Designing a helical minibinder for a thioredoxin surface

How can a pair of helices grip a surface that mixes oily side chains with charges of both signs? This site on a thioredoxin from Oceanispirochaeta offers a phenylalanine and several small residues, with arginines and acids nearby. Covering nonpolar atoms usually pays, but any polar group that loses its water needs a new partner.

The structures and outcomes here all come from a model's predictions of the interface, and none was measured in a lab.

Target sequence: MTDLKDMQEIQDLMSSDGFHLFYLSRPACGVCTAVKEKVLVLLEDFPHIDSYYVNLDLVPEAAGQFSIFTIPAILLYVNGSEYVREARYLSITDLEHQIRRPYELAFNPS

Starting binder, 69 residues: SRRERLERQLDKYEREFEDYLKNKFRDFRRRMEREGEDEEEYREFMREVREEIDFFKRAREHYLERIRQ

Predicted structure:
């Protein structure tokens, strides 16, 4: 995951073409470390997804701007549009199901 | 309107956070009943809850800034 450190950088990537996954967390969140590791393992199956870590201690305004009220949270942006939002009870299985459909359409259409 | 839509979404997020906390307290109470009450675990649980409430409050303040825009 690439660390993002300012709001403009986040918003520029959100408006970009491609698959951009944002993992939003804080260093003090104990469960967030374990969930981050599971997400990294999941993304091994999706090599065309670029992934980013947003430290909400460094970019606190992102929480309100993107409506993140509990952590950890995941946003998937596809070609400038929000496609996946998991912000409360993260399930890796549900996340995979939501990612796989648009991913296969984009990279495995036949 | 845009403002009314954002206000309704905030109300939804507030209710969802309240439900999240209720479930979190219920799960903690069940664990303490099963394993026995432990003052240190209670203090750690309450510290975590206070941090989550503080996070929600700060996120809400930034969200309200969006409504003004």
């Amino acid at each position: 995951m690439t660390d993002l450190k300012d709001m403009q950088e986040i918003q520029d990537l959100m408006s970009s073409d491609g698959f951009h996954l944002f993992y939003l967390s804080r260093p003090a969140c104990g469960v967030c470390t374990a969930v981050k590791e599971k997400v990294l393992v999941l993304l091994e199956d999706f090599p065309h997804i670029d992934s980013y870590y947003v430290n909400l201690d460094l970019v606190p305004e992102a929480a309100g701007q993107f409506s993140i009220f509990t952590i950890p949270a995941i946003l998937l942006y596809v070609n400038g549009s929000e496609y996946v939002r998991e912000a409360r009870y993260l399930s890796i299985t549900d996340l995979e199901h939501q990612i796989r459909r648009p991913y296969e359409l984009a990279f495995n259409p036949s | 309107s845009r403002r009314e839509r954002l206000e309704r979404q905030l109300d939804k997020y507030e209710r969802e956070f309240e439900d999240y906390l209720k479930n979190k307290f219920r799960d903690f109470r069940r664990r303490m009943e099963r394993e026995g009450e432990d003052e240190e675990e209670y203090r750690e649980f309450m510290r975590e809850v206070r941090e989550e409430i503080d996070f929600f409050k700060r996120a809400r303040e930034h969200y309200l800034e969006r409504i003004r825009q």

The target's Pro60, Glu61, Ala63, Gly64 and Gln65 are helical, while its other contact residues lie in loops. Changes are always to the binder, whose positions 9 to 20 fall in its first helix and 48 to 66 in its second. Each variant is made from the template, the best design so far, and compared with it.

The first variant is Asp54→Ser, at a second-helix position with no steady target contact. Predicted affinity is about the same, and the template stays. The serine finds no lasting partner either.

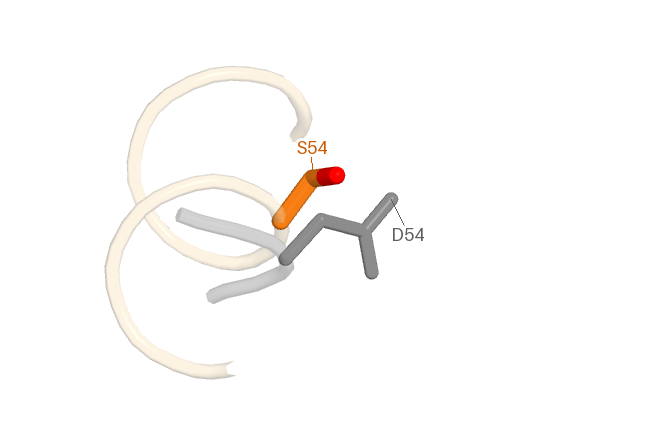
Asp54→Ser, with no target residue close enough to draw; close-ups show old side chains in gray, new ones in orange and target residues in blue. These views use one predicted model apiece and draw its polar contacts as dashes; the discussion ignores those that don't recur across predictions.

Next come Phe17→Val, Ala59→Asp and Arg60→Leu. Phe17 rests on the target's Thr70, Ala59 lies against its Ala63 and Phe69, and Arg60 grazes Phe69. The variant is disfavored by the calculation, which cannot place it with confidence. Pressing an aspartate against nonpolar groups may be costly, though any of the three changes could be responsible.

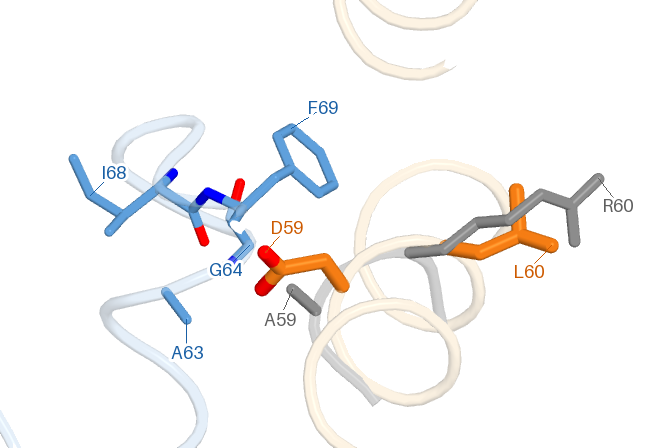
Ala59→Asp and Arg60→Leu, overlaid on the template's pose, with target Ala63, Gly64, Ile68 and Phe69.

Glu16→Lys and Glu52→Asp alter one acid on each helix. Glu16 forms a salt bridge with the target's Arg88, while Glu52 has no steady contact. Predicted affinity increases greatly, and this becomes the template. Asp52 takes over the bridge, Lys16 brushes target Ser67 and Phe69, and the binder shifts. Its Leu10, Phe17 and Tyr20 each lose a contact, but its Tyr13 now covers target Ala63 and Gly64 and hydrogen-bonds to the Ile68 backbone. Moving the bridge between helices plausibly allows a better seating.

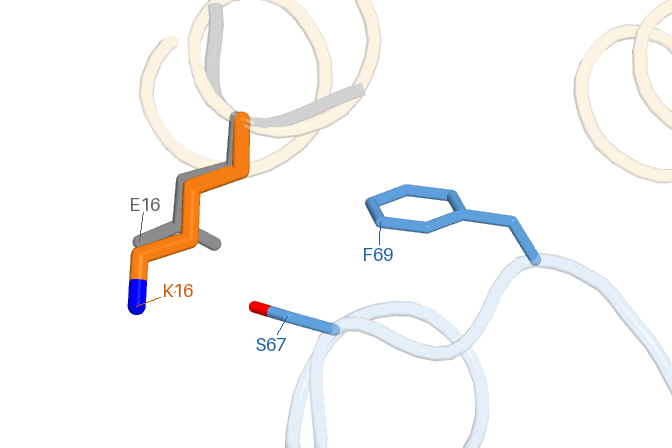
Glu16→Lys near target Ser67 and Phe69, with the old binder overlaid on the new pose.

Arg58→Asp reverses a charge on the second helix. The arginine pairs with the target's Asp57 but also lies against its like-charged Arg26. Computed binding goes down. Asp58 does bridge to Arg26, but the Asp57 pairing disappears, as does a bridge from binder Glu48 to target Arg88. In this setting, the losses seem to outweigh the gain.

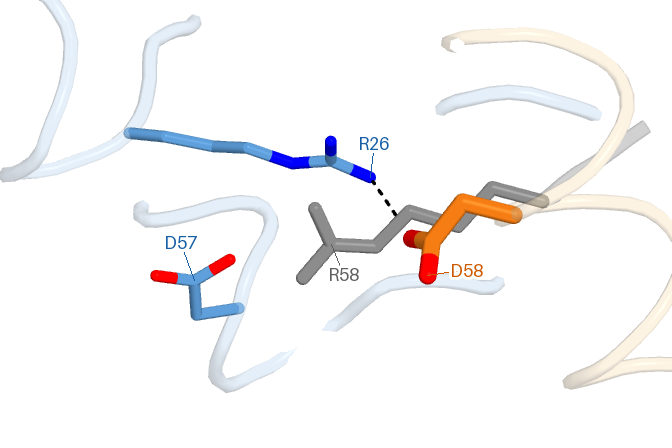
Arg58→Asp with target Arg26 and Asp57.

The following variant combines Asp54→Ser, Phe55→Ile and Arg58→Asp. Asp54 is free and Arg58 sits by target Arg26 and Asp57, while Phe55 spreads across Arg26, Leu56, Ala63 and the loop from Ile68 to Ile71. The calculation favors this combination, making it the template. Ile55 touches just Arg26, Thr70 and Ile71. Ser54 hydrogen-bonds to Arg26, and Asp58 bridges to it despite the nearby Asp57. Binder Asp52 also gains a hydrogen bond to target Thr70. Neither polar change helped alone, so the smaller residue at 55 may let them settle around the arginine.

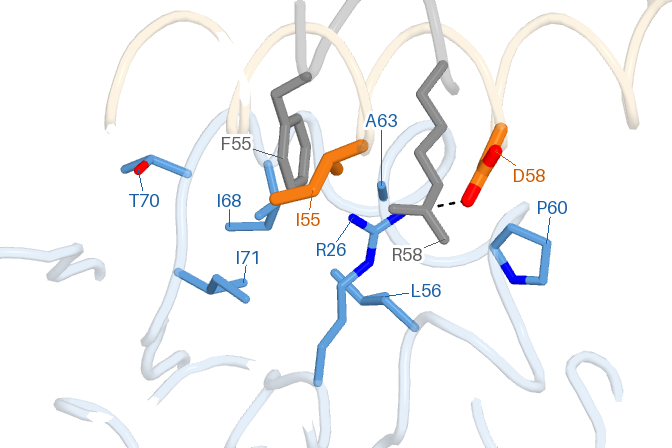
Phe55→Ile and Arg58→Asp with target residues including Arg26, Thr70 and Ile71.

Glu61→Arg flips a binder charge that has no steady target contact. Predicted affinity barely moves, and the change is not kept. The arginine is just as unengaged, although binder His62 picks up a hydrogen bond to the target's own Glu61.

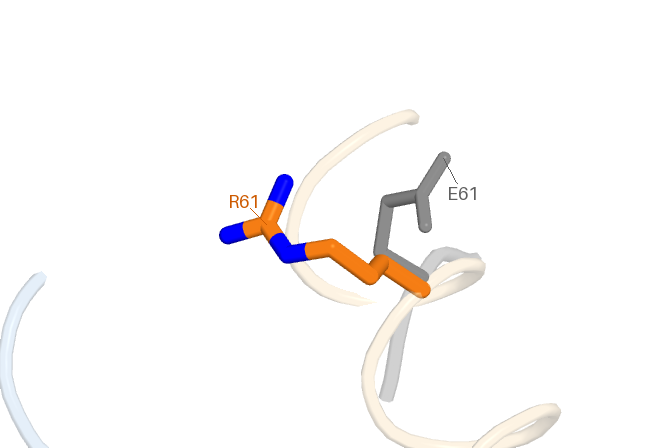
Binder Glu61→Arg, with no target residue near enough to draw.

Phe17→Leu, Glu51→Gln and Asp58→Arg are tried together. Phe17 now touches the target's Phe69, Glu51 bridges to its Arg88, and Asp58 to its Arg26. Predicted affinity is far lower. Leu17 still reaches Phe69, but Gln51 only skims the arginines, and Arg58 regains Asp57 while putting positive charge beside Arg26. Binder Ile55 also loses touch with Arg26. Removing acidic partners from both arginines is a likely cause.

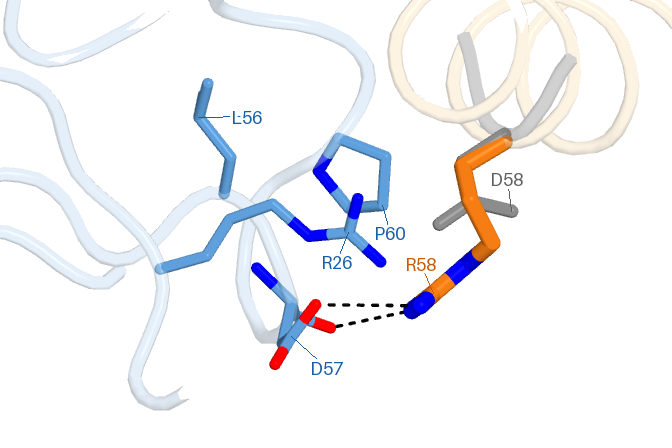
Asp58→Arg with target Arg26, Leu56, Asp57 and Pro60.

His62→Trp enlarges a second-helix ring that lies on the target's Pro60 and Glu61. The change is expected to enhance affinity and joins the template. Tryptophan touches the same two residues, and binder Gln9 gains a hydrogen bond to target Gln65. The broad indole probably covers more of the proline ring and the glutamate's carbon chain.

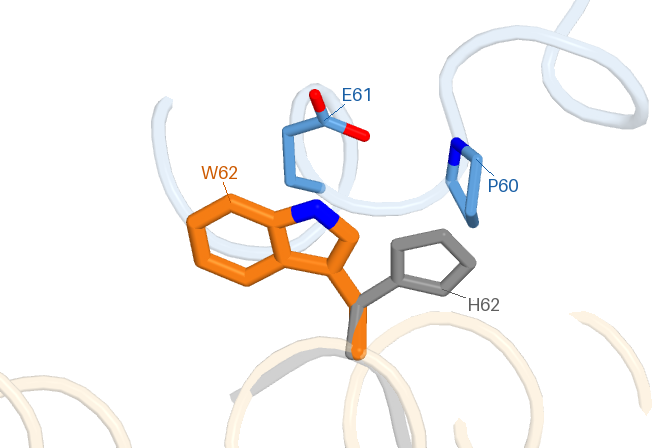
His62→Trp with target Pro60 and Glu61.

Another variant carries Phe17→Leu, Asp52→Pro and Tyr63→Phe. Phe17 contacts target Phe69, Asp52 hydrogen-bonds to Thr70, and Tyr63 covers Gly64 while hydrogen-bonding to Gln65. Computed binding goes down sharply. Leu17 and Phe63 keep their packing and Pro52 meets Phe69, but both hydrogen bonds vanish. Proline, which lacks a backbone NH, may also distort the second helix.

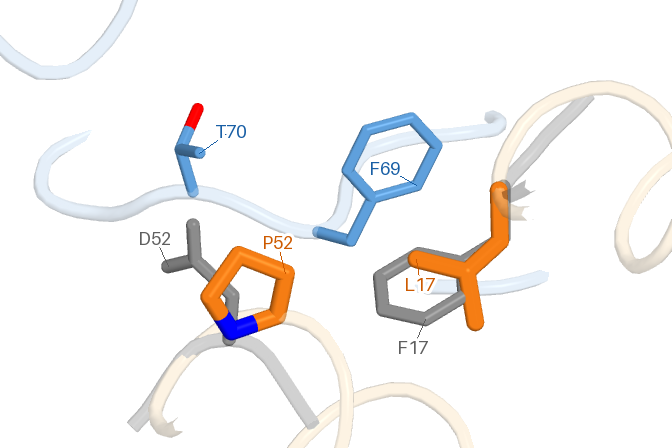
Asp52→Pro and Phe17→Leu with target Phe69 and Thr70.

Lys16→Ser, Ser54→Ala and Asp58→Glu change one residue touching the target's Phe69 and two that hold its Arg26. The calculation strongly disfavors the result. Ser16 stays on Phe69, but Ala54 hardly reaches Arg26, binder Ile55 loses it, and Glu58 merely brushes target Pro60. The hold on Arg26 seems to need the right length and hydrogen bonding as well as the right charge.

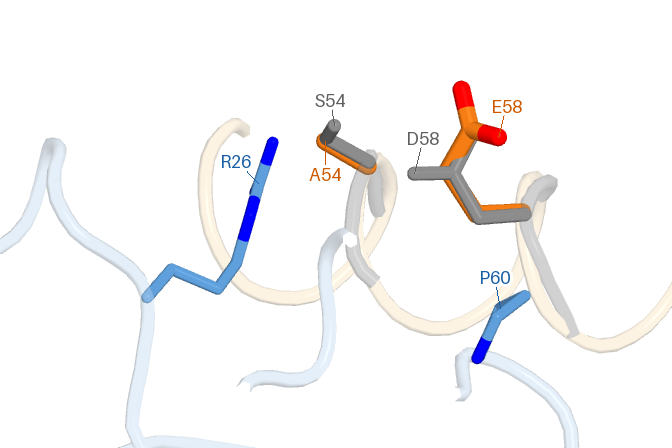
Asp58→Glu and Ser54→Ala with target Arg26 and Pro60.

Ile55→Leu is paired with Trp62→Tyr. The isoleucine sits against target Arg26, Thr70 and Ile71, and the tryptophan against Pro60 and Glu61. Predicted affinity decreases. Leu55 trades Ile71 for Leu56, Ile68 and Phe69, while Tyr62 keeps both neighbors and adds a hydrogen bond to Glu61. That bond may not repay the lost ring area, although this pair cannot separate the two effects.

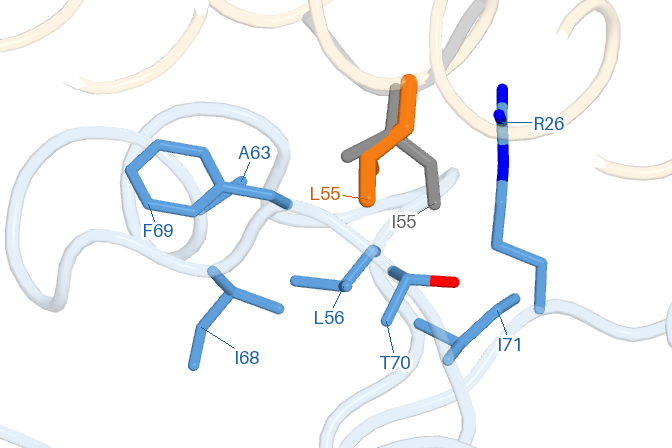
Ile55→Leu with target residues including Arg26, Leu56, Phe69 and Ile71.

Tyr13→Val, Glu51→Val and Ile55→Leu span both helices. Tyr13 touches target Ala63, Gly64, Ser67 and Phe69 and bonds to the Ile68 backbone, Glu51 pairs with Arg88, and Ile55 meets Arg26, Thr70 and Ile71. Predicted affinity is much lower, and no reliable pose emerges. Valine offers neither tyrosine's reach nor glutamate's charge, so two anchors probably go at once.

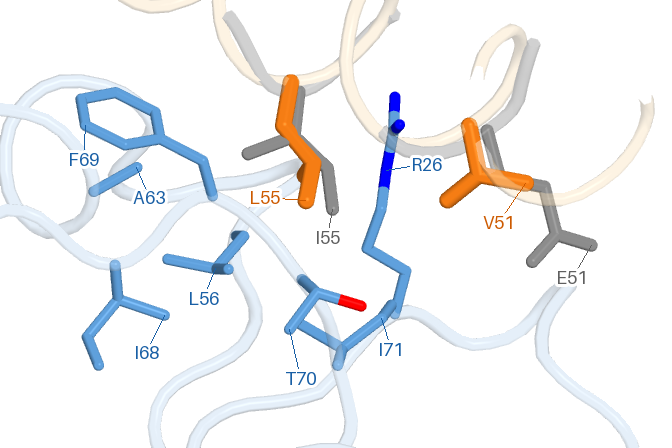
Ile55→Leu and Glu51→Val with target residues including Arg26, Thr70 and Ile71.

Lys16→Leu and Phe17→Met replace first-helix neighbors that both lean on the target's Phe69. Computed binding holds level, so the template is unchanged. Both replacements still touch that ring, which appears to accept various hydrocarbon surfaces at these positions.

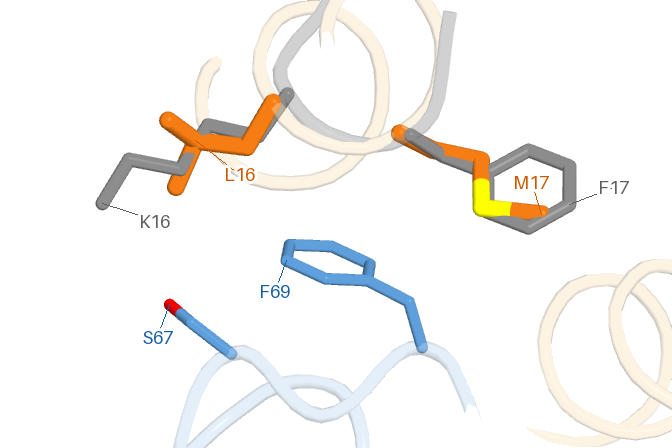
Lys16→Leu and Phe17→Met with target Ser67 and Phe69.

Glu48→Asp and Tyr63→Glu act at opposite ends of the second helix's contact surface. Glu48 lies along target Arg88 and hydrogen-bonds to Tyr89, while Tyr63 engages Gly64 and Gln65. The pair is expected to reduce affinity. Asp48 bridges to Arg88 but gives up Tyr89. Glu63 bonds to Gln65 but no longer covers Gly64, and binder Gln9 loses its hydrogen bond. The new polar contacts apparently cannot replace the lost reach and packing.

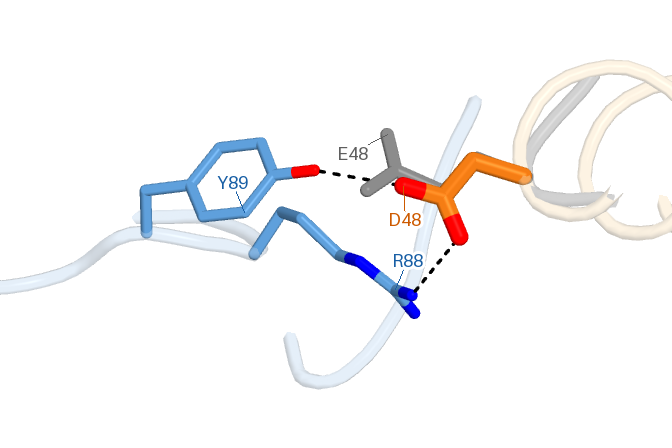
Glu48→Asp with target Arg88 and Tyr89.

Tyr63→His alters only the ring that meets the target's Gly64 and Gln65. Predicted affinity is lower. Histidine scarcely touches Gly64 and makes no bond to Gln65. Despite some new second-helix contacts, binder Tyr13 loses target Ala63 and Gly64, and Gln9 loses Gln65. Tyr63 may therefore help seat the first helix too.

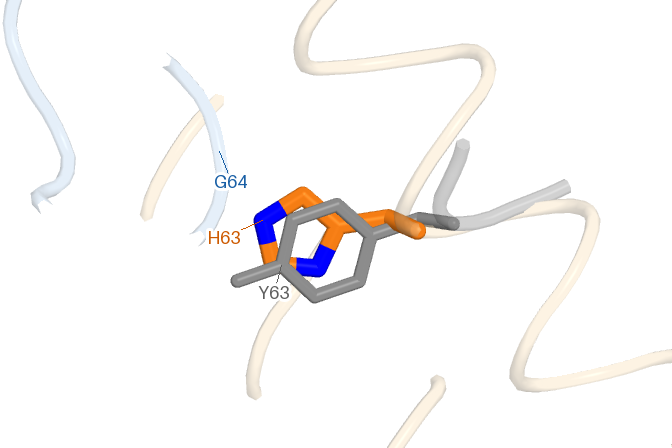
Tyr63→His by target Gly64, with the old binder overlaid on the new pose.

Ile55→Leu now appears alone, at the position touching target Arg26, Thr70 and Ile71. The calculation shows no clear preference, and isoleucine stays. Leucine keeps Arg26 and exchanges the other two for Leu56, Ala63, Ile68 and Phe69, apparently an even trade. This points to Trp62→Tyr as the likelier liability in the earlier pair.

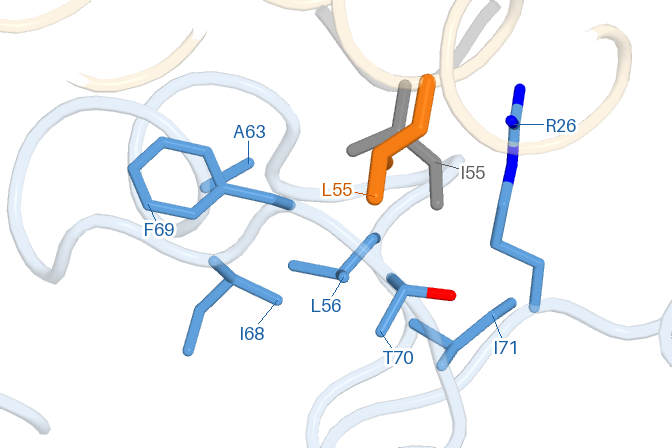
Ile55→Leu with target residues including Arg26, Leu56, Ala63, Ile68 and Phe69.

Tyr13→Phe, Phe17→Tyr and Ala59→Lys make up the next variant. Tyr13 bonds to the target's Ile68 backbone, Phe17 touches its Phe69, and Ala59 sits just off its Pro60, Ala63 and Gly64. Predicted affinity decreases steeply, and the binder's placement becomes uncertain. Losing the hydroxyl at 13 and crowding a lysine in at 59 are both plausible causes.

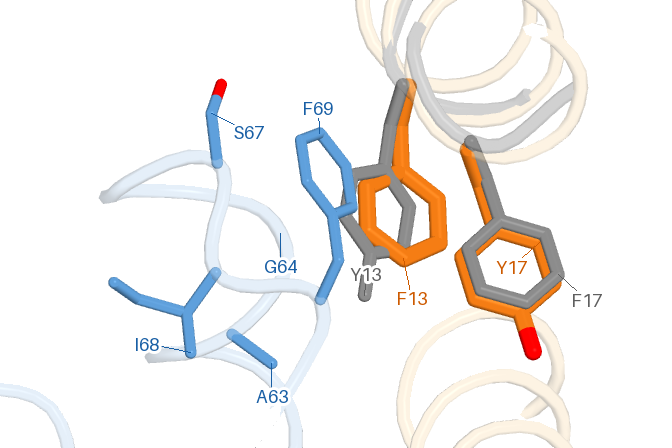
Tyr13→Phe and Phe17→Tyr, overlaid on the template's pose, with target Ala63, Gly64, Ser67, Ile68 and Phe69.

Gln9→Glu puts a charge on a first-helix residue that hydrogen-bonds to the target's Gln65. Predicted affinity is essentially unchanged, and glutamine is retained. The glutamate only grazes Gln65, suggesting that this bond contributes little.

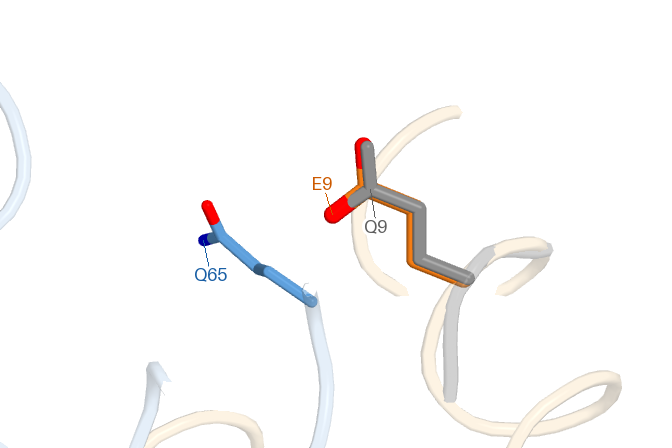
Gln9→Glu with target Gln65.

Tyr13→Thr and Glu51→Arg replace the ring lying over target Ala63, Gly64, Ser67 and Phe69 and an acid paired with target Arg88. Computed binding goes down by a wide margin. Thr13 hardly reaches Ser67 and makes no bond to the Ile68 backbone. Arg51 touches Ile71 but brings like charge close to Arg88, and binder Gln9 and Glu48 lose their hydrogen bonds. Lost packing and repulsion probably both contribute.

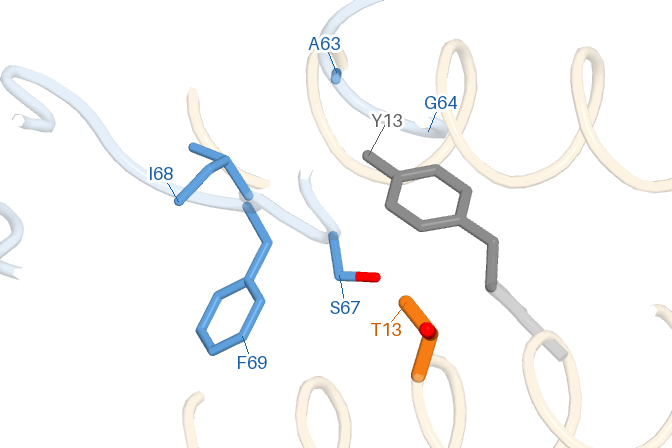
Tyr13→Thr with target Ala63, Gly64, Ser67, Ile68 and Phe69.

The best design overall is the template carrying Glu16→Lys, Glu52→Asp, Asp54→Ser, Phe55→Ile, Arg58→Asp and His62→Trp. Its interface is confidently modelled, and its predicted affinity is far higher than that of the starting binder.

Final binder: SRRERLERQLDKYERKFEDYLKNKFRDFRRRMEREGEDEEEYREFMREVREDISIFKDAREWYLERIRQ

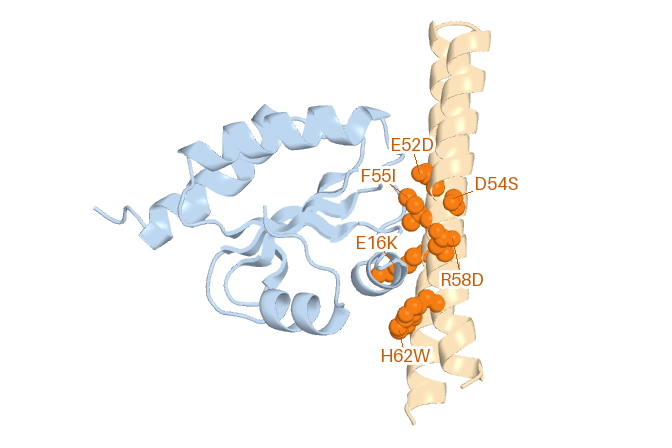
The final complex, with the target pale blue, the binder pale orange and side chains that differ from the start as orange spheres.

For this target, the predictions favor binder aromatics over its short helical stretch: Tyr13 on Ala63 and Gly64 with a bond to the Ile68 backbone, Trp62 on Pro60 and Glu61, and Tyr63 on Gly64 and Gln65. The evidence is most direct at 62 and 63, since Tyr13 was never changed alone. Binder positions 16, 17 and 20 cover the target's Phe69, and the first two tolerate leucine and methionine respectively.

The predictions also favor polar partners of the right length. Binder Glu48 and Glu51 meet target Arg88, Asp52 bonds to Thr70, and Ser54 and Asp58 hold Arg26, with isoleucine or leucine at 55 alongside. They disfavor smaller side chains at binder positions 13, 62 and 63 and, judging from combined changes, proline at 52, a charge at 59, or arginine at 51 or 58 in the final arrangement. A new salt bridge alone does not ensure a predicted gain, because the surrounding residues must fit too.